Side-chain replacements in a nanobody designed against a PadR-like regulator

The target was a PadR-like family transcriptional regulator from Thomasclavelia, possibly a single domain of the full protein.

Target sequence: MAREQYQRLTEPMFYLLLTVIEENHGYAMMQDIQMLSHNRVKVGNGTMYNLLDRFMNDGIIELTGVEARKKYYKITSKGLELLKQERRLLKQQIDDSDFLEK

Starting nanobody (VHH, 122 residues): QVQLVESGGGLVQAGASLRLSCAASGSVTYGPNTTLGWYRQAPGKQRELVAAINGLVGRTNYADSVKGRFTISRDRAKNMVYLQMNSLKPEDTAVYYCNFDRKTRTSEYNSWGQGTQVTVSS

The predicted pose of the binder on its target:
């Protein structure tokens, strides 16, 4: 039987994948996560590279090059589908909780 | 394959305001390497950057001549880019162009609108 590898993306995973929709590198990704999330999500250096390694091993992102000692990454079609699925689930939760909105 | 259509240009008096709009269509992606911008070209001059906004994080950049007077913004849901131009001066007279730029280490994509004329009379 095929095993579901990811049920949900954590918030750091979600924002990390947003930063590699197009090619990006680690330090810029950390800054982009923080800026895009309005300083709500901060990913430390060690955690970042652990996530990058996991995502590469799982085929969610790919290494696209190394230049000036920077590693560049981009989301794969598998990663994009996981990201889109998480977005759909988040929207479903928002819709399900509409009665809380004033 | 990004298409851009500008609107909102016209003839105004010095000190007036205008808001330019740019509708983007096609394969629009808002990534870290995507820049949307406004450029302008006066007769006999080279095209110059007016304002730019990063497609993903929204970091903005302005030419010195327009800082404090012009504001770039975008609406990702509607695929719109705006330039609010306040306190217009005759030297702002130009054709204004919307630009979509995606430049990575290994690839370039660049698209321009046809332009909208802004004329500021004294």
């Amino acid at each position: 039987m095929a095993r579901e590898q990811y049920q949900r993306l954590t918030e750091p995973m979600f924002y990390l994948l947003l930063t590699v929709i197009e090619e990006n590198h680690g330090y810029a990704m950390m800054q982009d996560i923080q800026m895009l999330s309005h300083n709500r999500v901060k990913v430390g250096n060690g955690t970042m590279y652990n996530l990058l390694d996991r995502f590469m091993n799982d085929g969610i992102i790919e290494l696209t090059g190394v230049e000036a000692r920077k590693k560049y990454y981009k989301i794969t079609s598998k990663g994009l589908e996981l990201l889109k699925q998480e977005r759909r689930l988040l929207k479903q939760q928002i819709d399900d909780s509409d009665f809380l909105e004033k | 394959q990004v298409q851009l259509v500008e609107s909102g240009g016209g003839l105004v008096q010095a000190g007036a305001s205008l808001r330019l709009s740019c509708a983007a269509s096609g394969s629009v992606t808002y990534g870290p390497n995507t820049t949307l911008g406004w450029y302008r070209q006066a007769p006999g001059k080279q095209r110059e950057l007016v304002a730019a906004i990063n497609g993903l994080v929204g970091r903005t950049n302005y030419a010195d001549s327009v800082k404090g007077r012009f504001t770039i913004s975008r609406d990702r849901a509607k695929n719109m880019v705006y330039l609010q131009m306040n306190s217009l001066k005759p030297e702002d007279t130009a054709v204004y162009y919307c630009n979509f730029d995606r430049k990575t280490r290994t690839s370039e994509y660049n698209s321009w609108g046809q332009g909208t004329q802004v004329t500021v009379s004294s």

The site comprised target helix residues L18, T19, A28, D32, M35 and L36, loop residues E22 to H25, and strand residues T64 to E67 and Y72. Both chains were numbered sequentially, without an antibody numbering scheme. All structures and binding changes were computed by a prediction model, not measured. Each round modified the running best and was compared with it.

Round 1 introduced N33S+T60I into the starting design. In CDR1, N33 had hydrogen-bonded to the backbone of target E23, while T60 in CDR2 had no steady contact. Predicted binding was improved, and the variant became the running best. S33 only grazed target E22 and E23, and I60 made no steady contact, but binder T29 gained a hydrogen bond to target E22 and binder R105 packed against target E23. The benefit may have been indirect, and neither replacement could be credited alone.

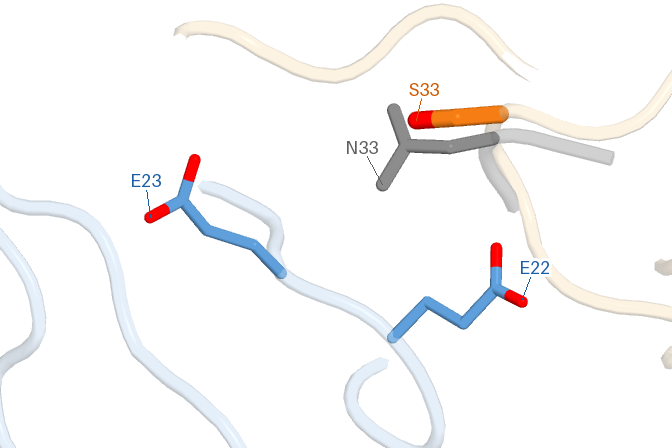
N33S near target E22 and E23, with the old side chain in gray, the new one in orange and target residues in blue. Dashes in these pictures mark polar contacts in a single prediction; the text follows the consensus of the predictions, so the two can differ.

Round 2 tested T29I+T34Y, replacing two CDR1 threonines that each hydrogen-bonded to target E22. The variant scored far below the running best. I29 and Y34 both merely brushed E22, and binder L56 lost its packing on target T19. The carboxylate probably favored small hydroxyl donors, since isoleucine cannot donate a side-chain hydrogen bond and tyrosine holds its hydroxyl much farther out.

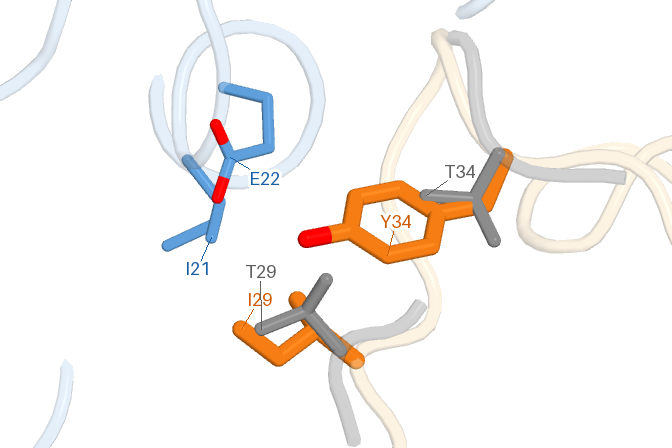
T29I+T34Y with target I21 and E22.

In round 3, I60E changed a CDR2 residue that had no steady target contact. Predicted binding was reduced. E60 was equally uninvolved, although binder L56 shifted its packing from target L36 to D32. Added negative charge may have been unfavorable near an acidic site, but direct contacts did not explain the loss.

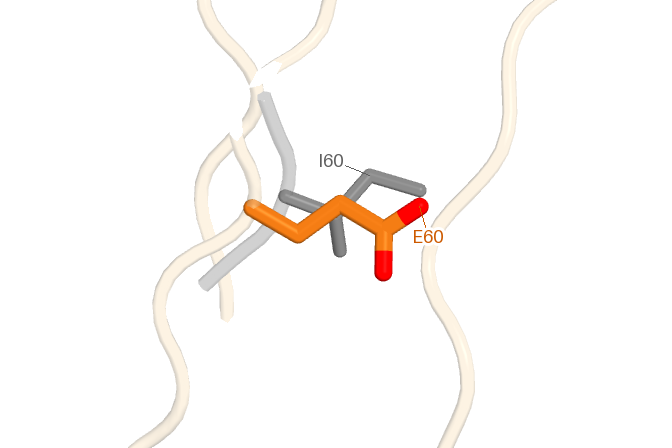
I60E, with no target residue close enough to be drawn.

Round 4 made G31K in CDR1, where the glycine had lain at the edge of contact with target E22. Predicted binding fell sharply, and the model could not place the nanobody with confidence. Although lysine complements glutamate in charge, its long side chain may not have fitted this part of the loop.

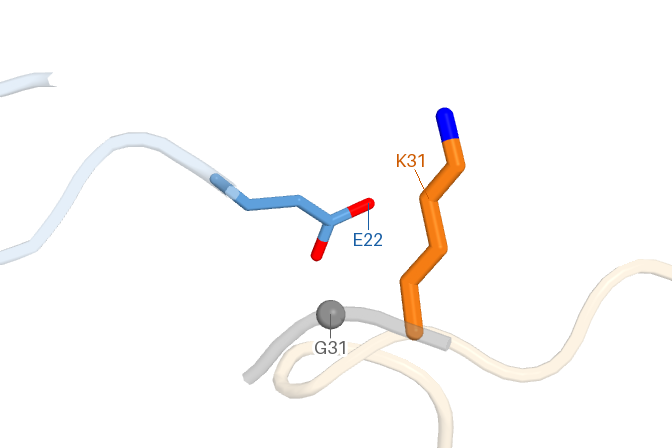
G31K beside target E22.

Round 5 combined P32S+V57P. Binder P32 had packed on target E22 and N24, and V57 in CDR2 on target D32 and M35. The pair scored below the running best. S32 hydrogen-bonded to the target E23 backbone, P57 extended its packing to target L36, and binder R59 formed a salt bridge with target D32. However, binder T34 and R102 lost their hold on E22, and R105 its packing on E23. Moving a rigid proline from one loop to another may have reshaped both, at a cost the new contacts did not repay.

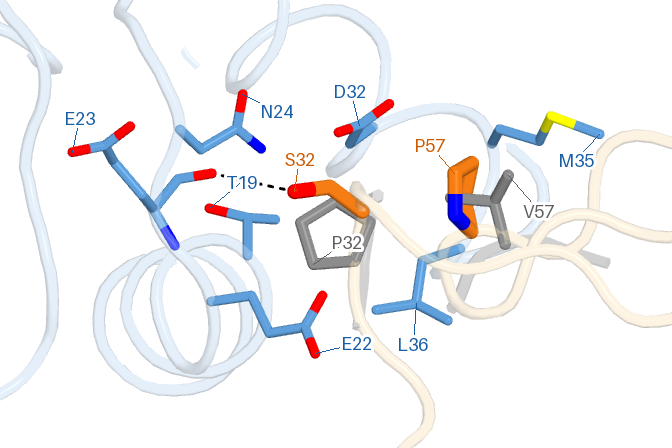
P32S+V57P among target T19, E22, E23, N24, D32, M35 and L36.

Round 6 examined R105Y in CDR3. The arginine had formed salt bridges with target E23 and E67, hydrogen-bonded to the T64 backbone, and packed on E23, E67 and Y72. Predicted binding was greatly reduced, with no reliable binding pose. Tyrosine offered bulk but no positive charge, which this acidic patch probably required.

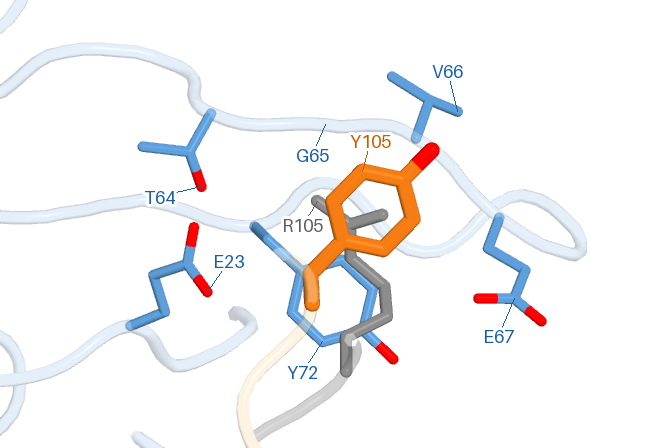
R105Y with target E23, T64, G65, V66, E67 and Y72.

Round 7 tested R102N, at a CDR3 position that packed on target E22. This variant also scored far below the running best, and its placement was uncertain. The arginine had formed a salt bridge with E22 in the starting design, so its charge or reach may have mattered more than its modest packing suggested.

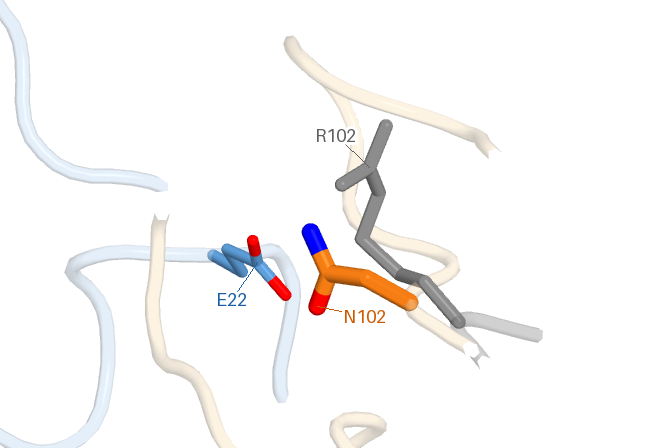
R102N near target E22, with the variant laid onto the earlier design's pose.

In round 8, P32H replaced the CDR1 proline that rested on target E22 and N24. Predicted binding was improved, and H32 was carried forward. The histidine kept the N24 packing and hydrogen-bonded to target D32, against which binder L56 now also packed. An imidazole ring can both pack and donate a hydrogen bond, and it apparently bridged the target's loop and helix in a way that neither proline nor the shorter serine had.

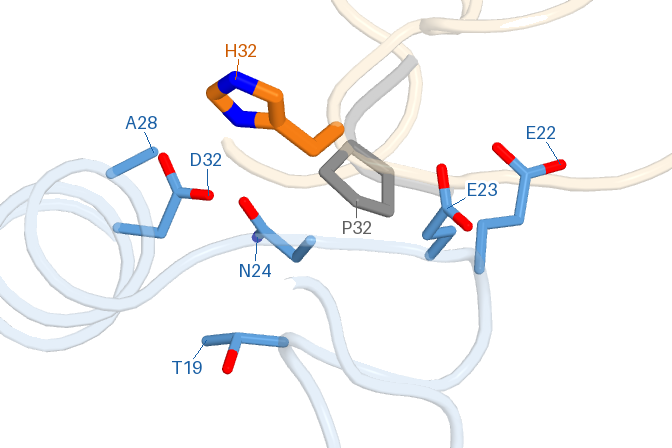
P32H among target T19, E22, E23, N24, A28 and D32.

Round 9 returned to the CDR1 glycine that skimmed target E22, with G31S. Predicted binding was essentially unchanged, and the glycine was retained. S31 packed on E22 and binder H32 gained a hydrogen bond to the target E23 backbone, but H32 lost its bond to target D32, and binder T29 and T34 lost theirs to E22. A small side chain seemed to be tolerated where lysine was not, with gains and losses roughly cancelling.

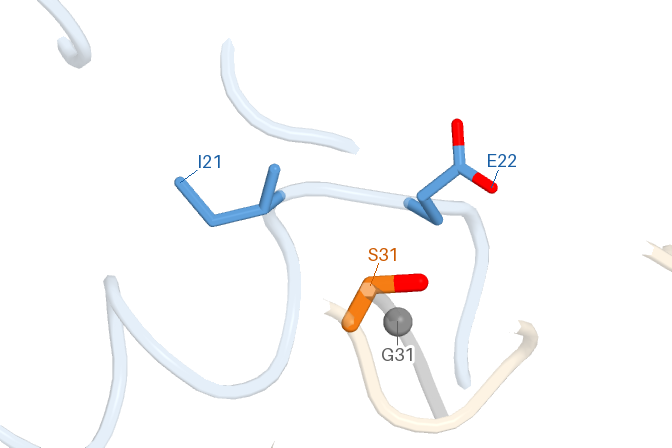
G31S beside target I21 and E22.

Round 10 introduced R105Q, replacing the arginine that paired with target E23 and E67, bonded to the T64 backbone and packed on E67 and Y72. A large drop in predicted binding followed, and no pose could be trusted. Glutamine can donate hydrogen bonds but is shorter and neutral, so polarity alone appeared insufficient.

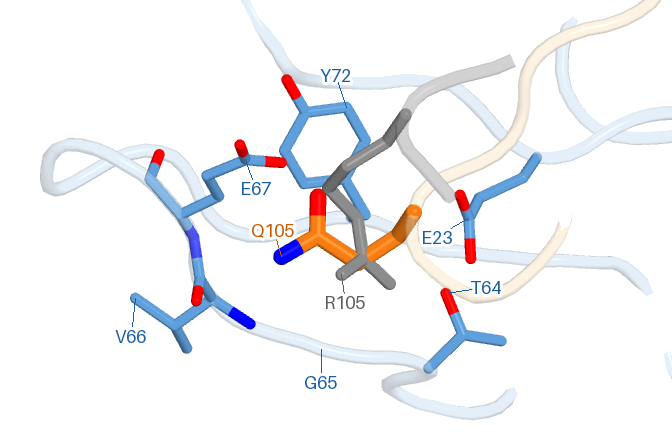
R105Q with target E23, T64, G65, V66, E67 and Y72.

Round 11 made S33F, at a CDR1 serine that had only marginal contact with target E22. The variant scored above the running best and replaced it. F33 packed on target H25 and Y72, binder H32 reached target A28, and binder R105 added a backbone hydrogen bond to target E23 and packing on G65. The bond from binder T34 to E22 and the salt bridge from R105 to E67 were lost. The phenyl ring probably helped by covering an aromatic surface that serine could not reach.

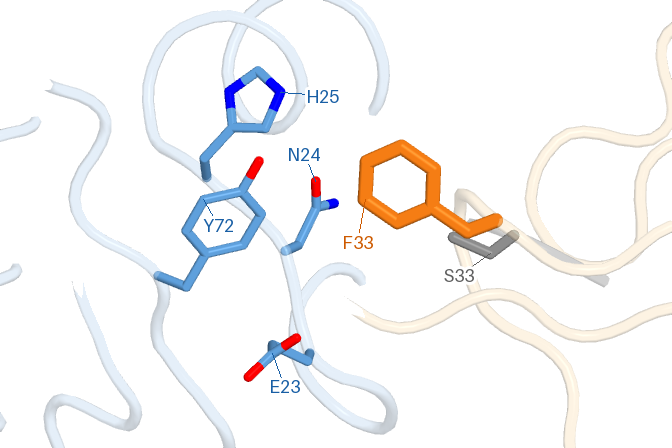
S33F near target E23, N24, H25 and Y72.

Round 12 paired R59S+R102Q. In CDR2, R59 had packed on target M35, while R102 by then only grazed target E22. Predicted binding was reduced. S59 kept faint contact with M35 and Q102 had no steady partner, although binder L56 and V57 both gained packing on target L36. Losing two positive charges near an acidic surface was a plausible cause, but their separate effects were not resolved.

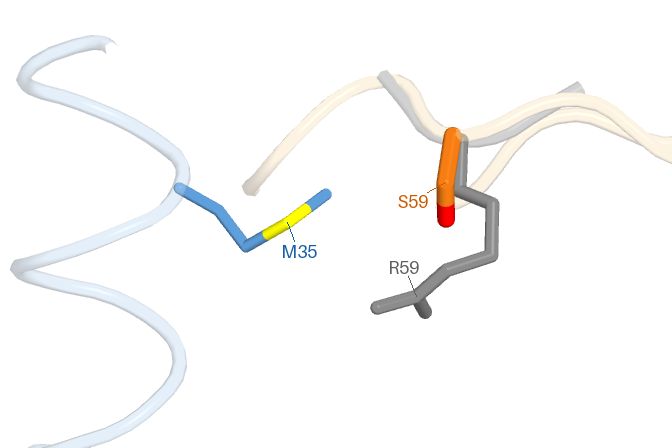
R59S beside target M35.

In round 13, Y30R replaced a CDR1 tyrosine that made only glancing contact with target E22. The result scored far below the running best and could not be confidently positioned. So slight a contact did not account for the loss, and the ring may instead have supported the loop's shape.

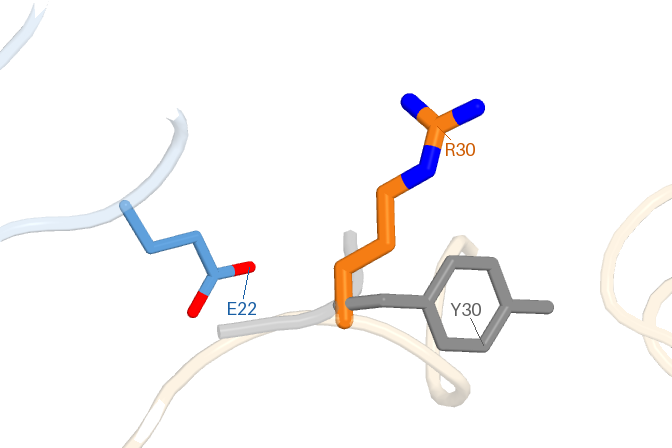
Y30R near target E22.

Round 14 tested T29R, at the threonine that both hydrogen-bonded to and packed on target E22. Predicted binding was again greatly reduced, leaving no dependable pose. Arginine might have been too long for this close contact, or repelled by nearby target K74. Together with round 2, the result suggested a preference for a compact hydrogen-bond donor.

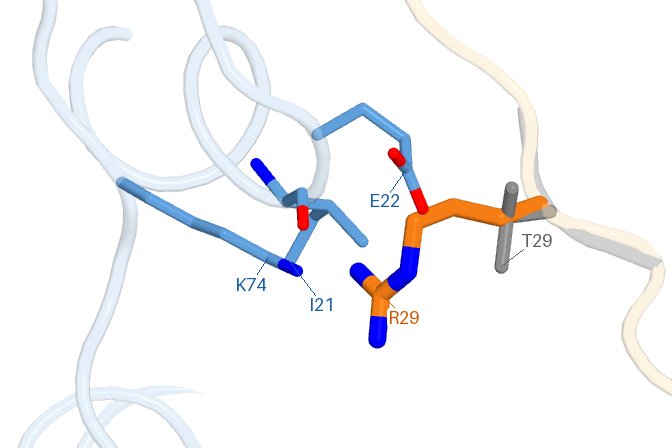
T29R near target I21, E22 and K74, with the variant laid onto the earlier design's pose.

Round 15 combined F33N+R59S, removing the ring that lay on target H25 and Y72 and the arginine that lay on target M35. The variant scored about level with the running best, which was kept. N33 and S59 only brushed target E23 and M35, respectively, and binder R105 lost its backbone hydrogen bond to E23. The contacts did not explain this tolerance. It suggested that F33 was not essential and that R102Q may have caused the loss in round 12, although neither point was tested in isolation.

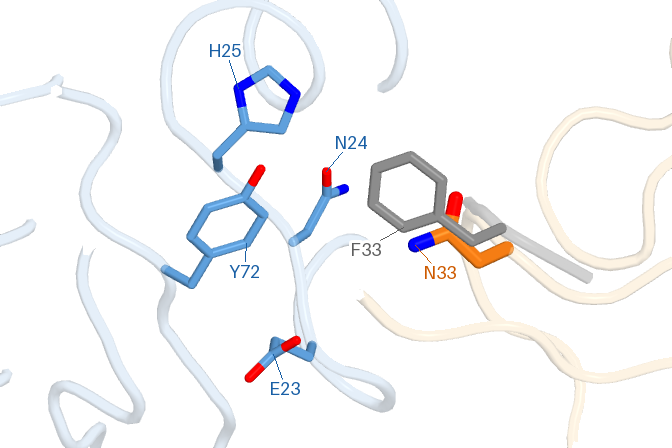
F33N near target E23, N24, H25 and Y72.

Round 16 made R105S. The arginine had a salt bridge and a backbone hydrogen bond with target E23, a hydrogen bond to the T64 backbone, and packing on E23, G65, E67 and Y72. The variant scored far below the running best. S105 still hydrogen-bonded to E23 and packed on Y72, but the salt bridge and the contacts with T64, G65 and E67 were gone. Binder L56 and V57 gained packing on target L36, and V57 left target D32. As with tyrosine and glutamine, the likely deficit was a long, positively charged side chain.

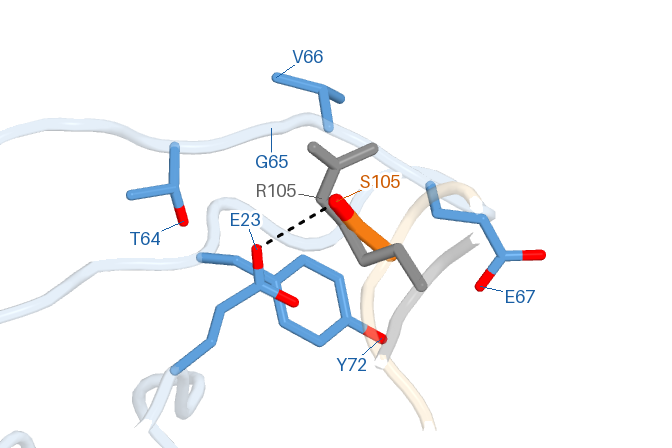
R105S with target E23, T64, G65, V66, E67 and Y72.

The best design overall came from round 11 and carried P32H+N33F+T60I relative to the start. Its predicted binding was greatly improved over the starting design, and its modelled interface was moderately confident.

Final sequence: QVQLVESGGGLVQAGASLRLSCAASGSVTYGHFTTLGWYRQAPGKQRELVAAINGLVGRINYADSVKGRFTISRDRAKNMVYLQMNSLKPEDTAVYYCNFDRKTRTSEYNSWGQGTQVTVSS

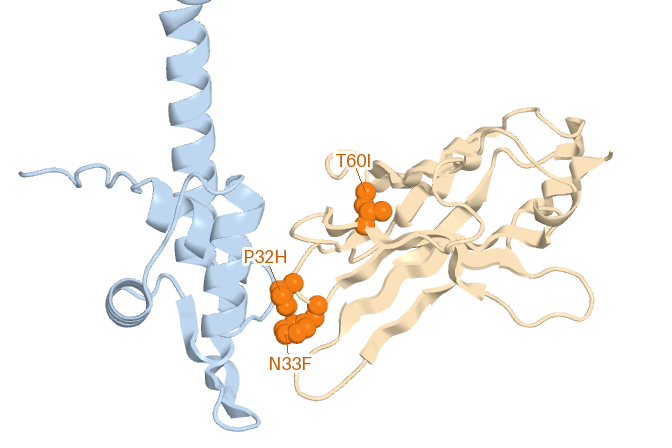
The final complex, with the target in pale blue, the binder in pale orange and side chains that differ from the start as orange spheres.

Overall, the predictions favored an arginine at binder position 105, reaching from target E23 to the T64–E67 strand, a small hydroxyl donor at 29 for target E22, and a histidine at 32 between target N24 and D32. Phenylalanine at 33 suited target H25 and Y72 but appeared replaceable. Binder L56 and V57 supplied nonpolar packing on the helical surface at target T19, D32 and M35, with R59 a seemingly dispensable partner for M35. The predictions also favored keeping binder Y30, R102 and a small residue at 31, despite their sparse contacts. They disfavored neutral replacements at 102 or 105, glutamate at 60, and long basic side chains at 29 to 31, even beside the acidic target E22.